Mutating a minibinder against a ComK family protein

The target was a ComK family protein: MELPISIHTMYLYQYGEVEGRTELRRFNEQTIIMDRTADQLLDDTLVLLGSSLKTRKSSARILMRTKKYIPIMMEAHLNWAFFQVHQNKQHYKAYINQKYVTYIEGSDEYTDITFLDGAKLRLPQKVKHVQKQYEKCICFVDTQHKIIKRQSLYDCR

The starting minibinder was: GDKESASILINLDEEEKEVVEKIIKKMLKEYREGKEVGDLSVDEFVDLLQREIRKAIRKLRKKR

Structure prediction before any mutation:
């Protein structure tokens, strides 16, 4: 069975809240569309990794001081984490893999994200909001690495 | 991976964006054509591409 997302997935972009059609883009590949919500796709993968989307959200809320737009950790040792961008709550949802972002630009009306393969994604969201979510995700990944290293040291005794 | 590295990538000016686009275009071409970098795994290539981009931006900012 092939997992719907991988460490090479650059983003998930969900159309509509109810029926859920999600655009997936992998590094250096063409976009594919799945008839699943972005949350379902992430959760399916997380279950196979021994966790769940609910568990990852709860863990992130404990470690971060923010409760909104929390980043989703897939595998810390692989630097595989997504940050979230939503518009009008359930009408639009994007999950973006921080590893593949090269730069973020835009205005108060929209954001354009450029990825490592030159692909671009436009989000109808303020650029400062998207930049903030990206920075939170980077900080979250860094925090997780520090926690893992400290636990490893205790285990070596 | 650190906060400084992330901050650099989100505040690029137009010259810096052009440098990033040039690096992406050049290295992807070499990767797809199986040249020097074409023997790398996708993960190894992505890590190398990230490092080259960050290195180039830091060099540009030092000259200023």
């Amino acid at each position: 069975m092939e997992l719907p997302i991988s460490i090479h997935t650059m983003y998930l972009y969900q159309y509509g809240e109810v029926e859920g059609r999600t655009e997936l883009r992998r590094f250096n590949e063409q976009t594919i569309i799945m008839d699943r919500t972005a949350d379902q796709l992430l959760d399916d993968t997380l279950v196979l990794l021994g966790s769940s989307l609910k568990t990852r959200k709860s863990s992130a809320r404990i470690l971060m001081r923010t409760k909104k737009y929390i980043p989703i950790m897939m595998e810390a040792h692989l630097n595989w984490a997504f940050f979230q961008v939503h518009q009008n709550k359930q009408h639009y949802k994007a999950y973006i893999n921080q590893k593949y972002v090269t730069y973020i630009e835009g205005s108060d009306e929209y954001t354009d994200i450029t990825f490592l393969d030159g692909a671009k994604l436009r989000l109808p969201q303020k650029v400062k909001h998207v930049q903030k979510q990206y920075e939170k995700c980077i900080c979250f990944v860094d925090t997780q690495h520090k926690i893992i290293k400290r636990q490893s040291l205790y285990d070596c005794r | 991976g650190d906060k400084e590295s992330a901050s650099i990538l989100i505040n690029l000016d137009e010259e810096e964006k052009e440098v990033v686009e040039k690096i992406i275009k050049k290295m992807l071409k070499e990767y797809r054509e199986g040249k020097e970098v074409g023997d790398l795994s996708v993960d190894e290539f992505v890590d190398l591409l990230q490092r080259e981009i960050r290195k180039a931006i830091r060099k540009l900012r030092k000259k200023r």

All structures and effects on binding described here were computed, not measured.

The first design carried I10H+K17N+V42M+L49M. The binder's loop residue Ile10 had touched target Gln131, Tyr134 and Glu135, while its helical Lys17 met Tyr103 and Glu105, Val42 met His8 and Phe27, and Leu49 met Leu116. I'd call this set a heavy loser for predicted binding. No reliable pose emerged, so contacts could not identify a culprit.

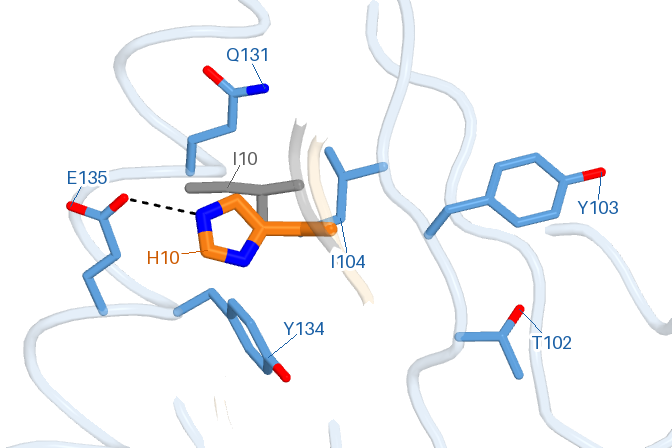
I10H near target Gln131, Tyr134 and Glu135, with the old side chain gray, the new one orange and target residues blue. The close-ups each come from a single predicted structure, whose polar contacts are dashed; only those that persist from model to model count as bonds in the text.

L28H+D43S+V46F changed binder Leu28 in helix 2, beside target Phe27 and Asp117, and two helix 3 residues: Asp43, hydrogen-bonded to target His8, and Val46, against target Phe27 and Tyr100. Compared with the starting design, still the parent, its predicted binding was far inferior. The binder again could not be placed reliably, leaving the cause open.

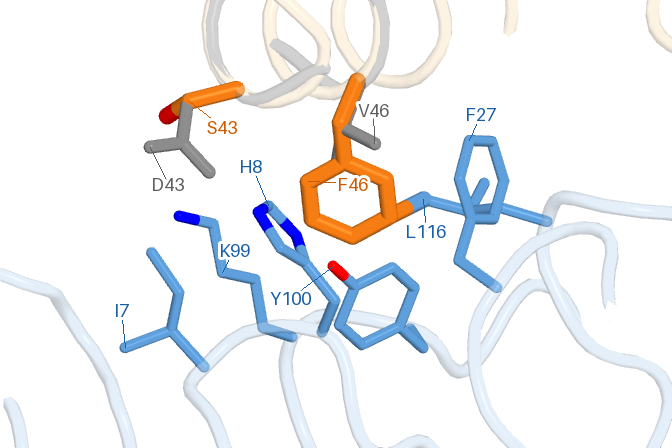
V46F and D43S near target His8, Phe27 and Tyr100.

I10R+I24M altered the loop isoleucine and helix 2's Ile24, which lay against target Leu116 and Asp117. Swapped into the parent, the pair left predicted binding about the same and was dropped. Arg10 touched only target Glu135, while Met24 traded target Asp117 for Thr102, so gains and losses may have cancelled.

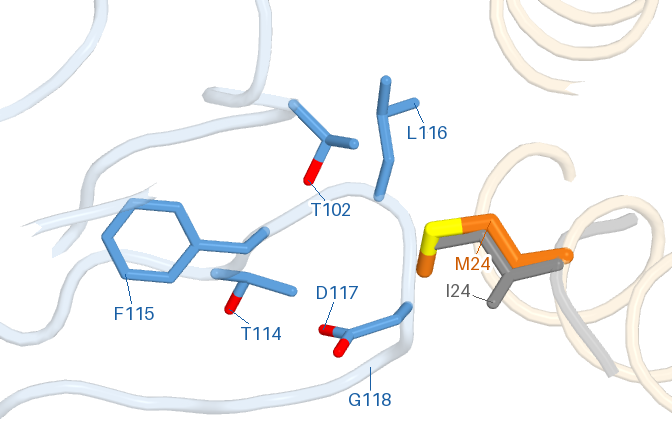
I24M near target Thr102, Leu116 and Asp117.

K3L+S7R+V20I changed two helix 1 residues without steady target contacts, plus helix 2's Val20, which rested on target Tyr103. This variant was predicted to bind more strongly and became the parent. Leu3 reached target Glu135, Arg7 formed a salt bridge with it, and Ile20 stayed on the tyrosine. Charge pairing and fuller cover of the ring plausibly helped, though no mutation was tested alone.

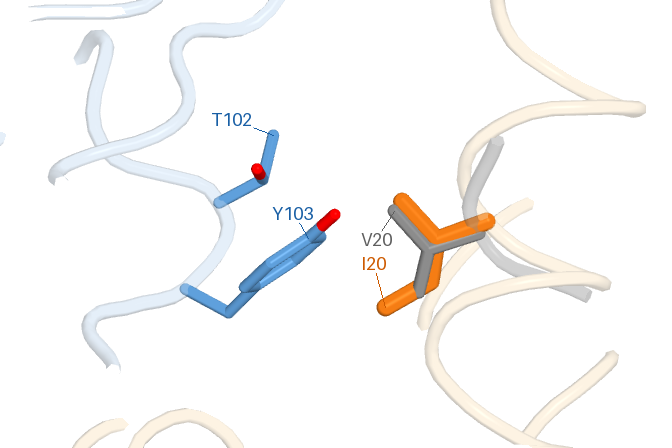
V20I beside target Thr102 and Tyr103.

Next came L9H+R32N+V46F+Q50W. Binder Leu9 had touched target Thr102, Arg32 hydrogen-bonded to target Asn28, and Val46 met target Phe27 and Tyr100; Gln50 bonded to the target's Lys99 backbone and touched its Leu116. I'd call the combination a loser for modelled binding. Phe46 and Trp50 found new neighbours, but Phe46 left target Phe27, His9 only grazed the threonine, and binder Ile10 lost a backbone hydrogen bond to target Gln131. The bulky rings may have shifted the binder.

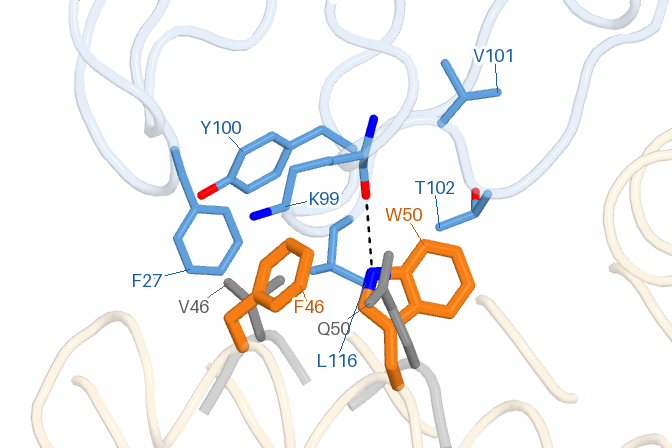
Q50W and V46F near target Lys99, Tyr100 and Leu116.

I10L+L28K+V42E+L49E changed the loop residue beside target Ile104, Gln131, Tyr134 and Glu135, and put charges where the binder touched target Asp117 (from Leu28), His8 and Phe27 (from Val42) and Leu116 (from Leu49). Set against the parent, its predicted binding was indistinguishable, and it was not kept. Leu10 retained most contacts, Lys28 hydrogen-bonded to the target's Asp117 backbone, and both glutamates preserved the old packing, perhaps through their nonpolar stems.

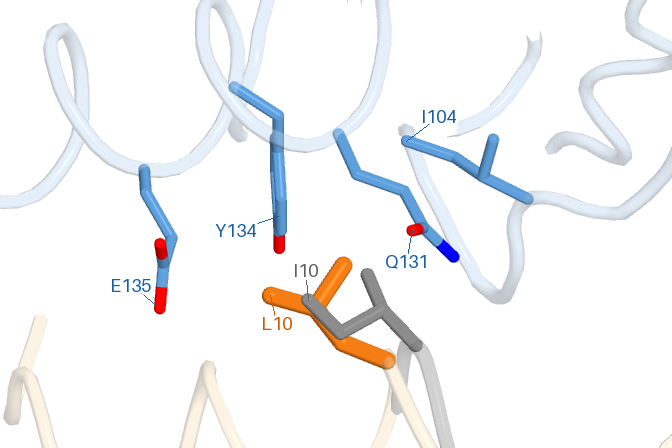
I10L among target Ile104, Gln131, Tyr134 and Glu135.

I10R+I24Q+L49I+Q50K revisited that loop position and three binder residues touching target Leu116. These mutations did not appreciably alter computed binding, so the parent stayed. Arg10 formed a salt bridge with target Glu135, Gln24 hydrogen-bonded to target Thr102 and the Phe115 backbone, and Ile49 and Lys50 maintained their predecessors' contacts. The polar gains may only have repaid the nonpolar packing surrendered.

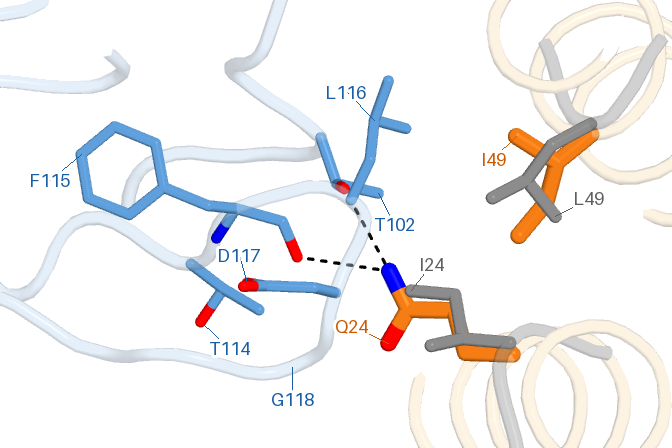
I24Q and L49I near target Thr102, Phe115 and Leu116.

L28H+Q50Y replaced the leucine beside target Asp117 and the glutamine bonded to the target's Lys99 backbone. The variant was expected to bind less strongly than the parent. His28 added a hydrogen bond to target Asn28 and Tyr50 one to the target's Val101 backbone, but binder Arg32 lost its own bond to Asn28. The histidine may have displaced an existing partner, so new bonds need not mean net gains.

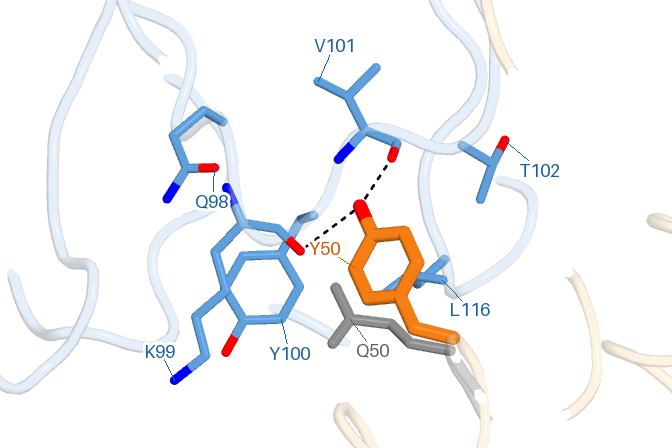
Q50Y near target Lys99, Val101 and Leu116.

D2R+R7E+L49Y changed Asp2, which grazed target Ile138, Arg7, paired with target Glu135, and Leu49, against target Leu116. I'd call this one a big loser for predicted binding. None of the new residues held a steady contact, and binder Ile10 lost much of its hold. Glu7 was probably repelled by target Glu135, and tyrosine may have been too bulky for position 49.

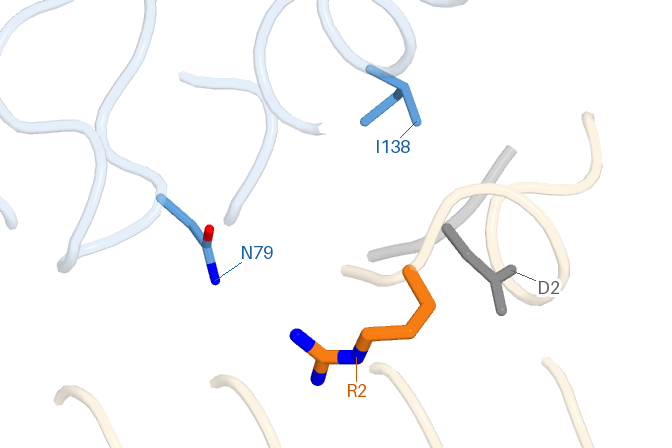
D2R with target Asn79 and Ile138.

I20N+I53L altered Ile20, on target Tyr103, and helix 3's Ile53, which brushed target Thr102 and Leu116. Beside the parent, its modelled binding was far inferior. Leu53 remained marginal, while Asn20 made no lasting contact. A small polar amide was likely a poor substitute for hydrocarbon against an aromatic ring.

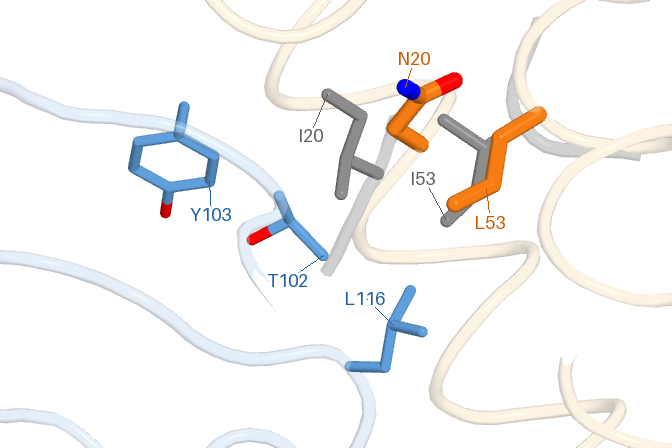
I53L and I20N near target Thr102, Tyr103 and Leu116.

I24M+V42I changed the residues lying against target Leu116 and Asp117, and target His8 and Phe27, respectively. Introduced into the parent, the pair boosted predicted binding and was carried forward. Met24 spanned target Thr102 and Leu116, Ile42 kept the valine's partners, and binder Ile20 and Glu21 gained packing. Modest nonpolar changes apparently improved the fit, but I24M had earlier been part of a neutral pair and could not take sole credit.

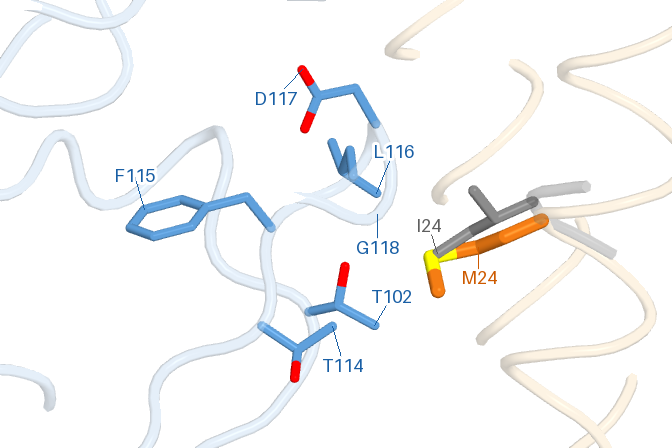
I24M beside target Thr102, Leu116 and Asp117.

L3K+L49Y replaced leucines touching target Ile138 and Leu116, respectively. This variant was predicted to bind much less strongly than the new parent. Lys3 moved to target Cys139 and Tyr49 hydrogen-bonded to the target's Leu116 backbone, but the binder's loop lost its bond to target Gln131. Both designs containing Tyr49 had fared badly, suggesting that the ring disturbed the wider fit.

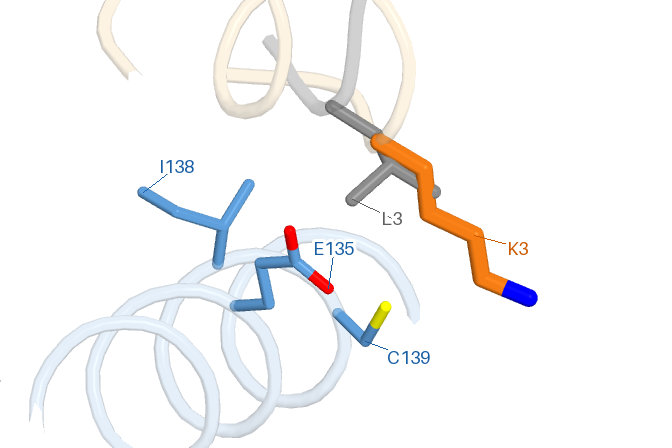
L3K near target Glu135, Ile138 and Cys139.

K17Y+I20Q changed two helix 2 residues covering target Tyr103, with Lys17 also forming a salt bridge to target Glu105. I'd call the pair a severe loser for computed binding. Tyr17 kept the ring contact but lost the bridge, Gln20 left the ring and bonded to the target's Thr102 backbone, and binder Glu21 lost its hydrogen bond to target Tyr103. Again, an amide seemed ill suited to position 20.

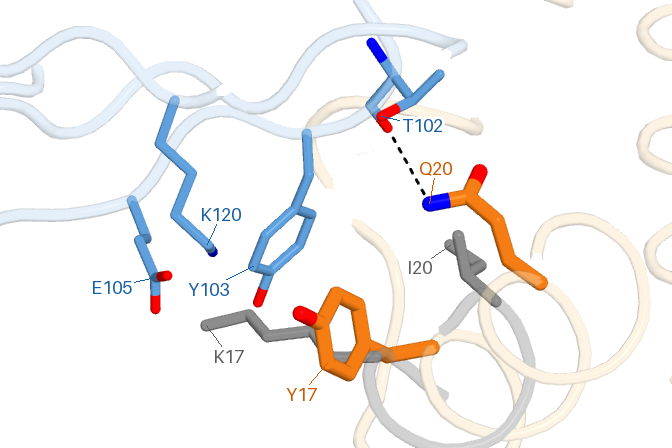
K17Y and I20Q near target Thr102, Tyr103 and Glu105.

E21I+R32K replaced Glu21, which hydrogen-bonded to target Tyr103 and paired with target Lys120, and Arg32, bonded to target Asn28 and the Asp117 backbone. Set against the parent, its predicted binding was greatly inferior. Ile21 merely brushed the tyrosine, and Lys32 the asparagine. The lost polar bonds were the likely cause, since isoleucine has no polar side-chain group and lysine lacks arginine's broad hydrogen-bonding head.

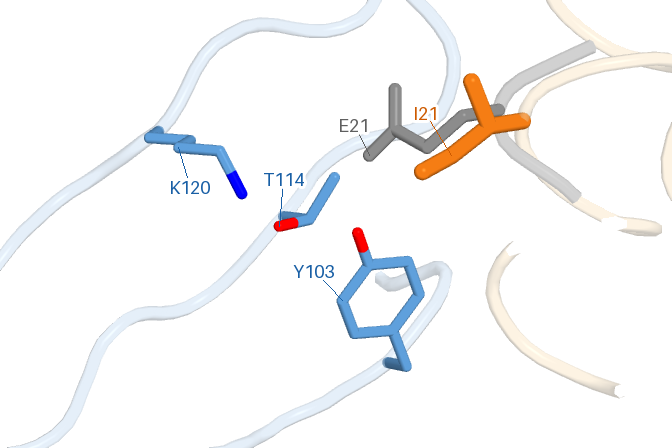
E21I near target Tyr103 and Lys120.

E21D+R32H+D43A changed those same two residues and Asp43, the partner of target His8. Placed in the parent, these mutations impaired modelled binding. Asp21 still bonded to target Tyr103 and His32 to target Asn28, but the links to target Lys120 and Asp117 vanished, and Ala43 scarcely reached the target histidine. Keeping the charge at position 21 was apparently insufficient without glutamate's length.

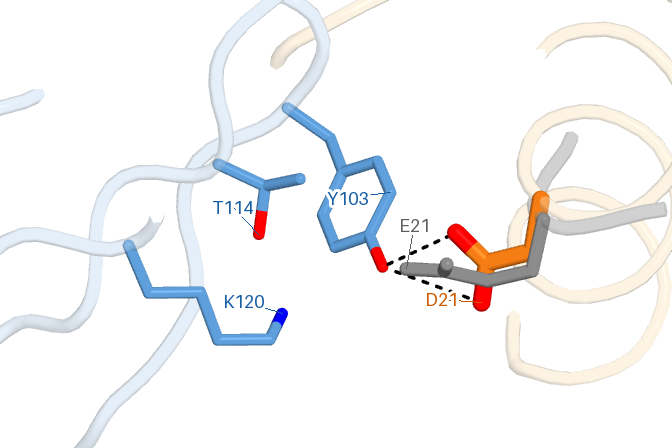
E21D beside target Tyr103 and Lys120.

I10R+Y31W+Q50K+K62A changed Ile10, against target Gln131, Tyr134 and Glu135; Tyr31, skimming target Phe27 and Asn28; Gln50, on target Lys99 and Leu116; and Lys62, which had no steady partner. The variant was predicted to bind more strongly and was kept. Arg10 formed a salt bridge with target Glu135 and Trp31 settled against target Phe27 and Asn28, while Lys50 preserved the glutamine's contacts and Ala62 made none. Because I10R and Q50K had appeared together in a neutral design, the larger ring at position 31 was a plausible, unproven contributor.

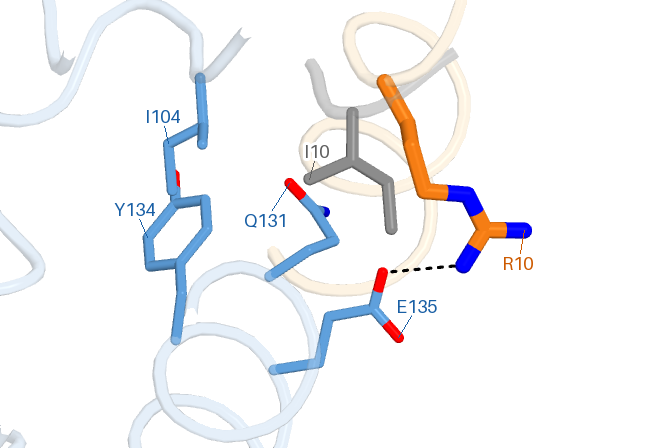
I10R near target Gln131, Tyr134 and Glu135.

That design was the best overall, with a confidently modelled interface and predicted binding far better than the start: GDLESARILRNLDEEEKEVIEKIMKKMLKEWREGKEVGDLSIDEFVDLLKREIRKAIRKLRAKR

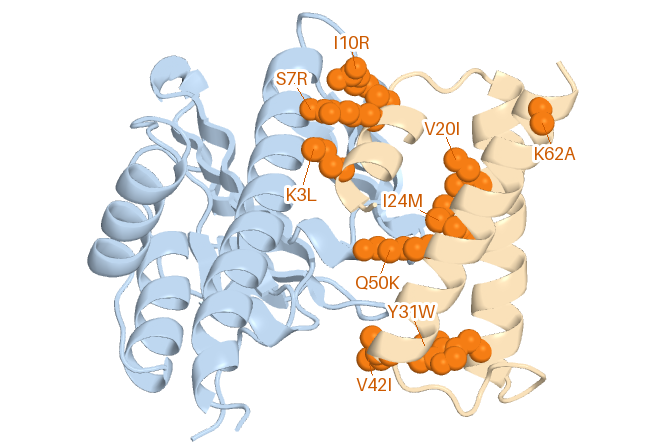
The final complex, with the target pale blue, the binder pale orange and side chains differing from the start as orange spheres.

The predictions favored surrounding target Tyr103 with a nonpolar binder Ile20 and with binder Lys17 and Glu21, which also reached target Glu105 and Lys120. They favored arginines at binder positions 7 and 10 facing target Glu135, and binder Met24, Val46 and Leu49 around target Leu116. Binder Trp31 and Ile42 covered target Phe27, while binder Arg32 and Asp43 hydrogen-bonded to target Asn28 and His8. Since mutations always came in groups, individual preferences remained inferences. On that footing, the predictions argued against amides at binder position 20, an acid at 7, histidine at 28, replacing the charged residues at 17, 21, 32 or 43, and aromatic rings at 46, 49 or 50.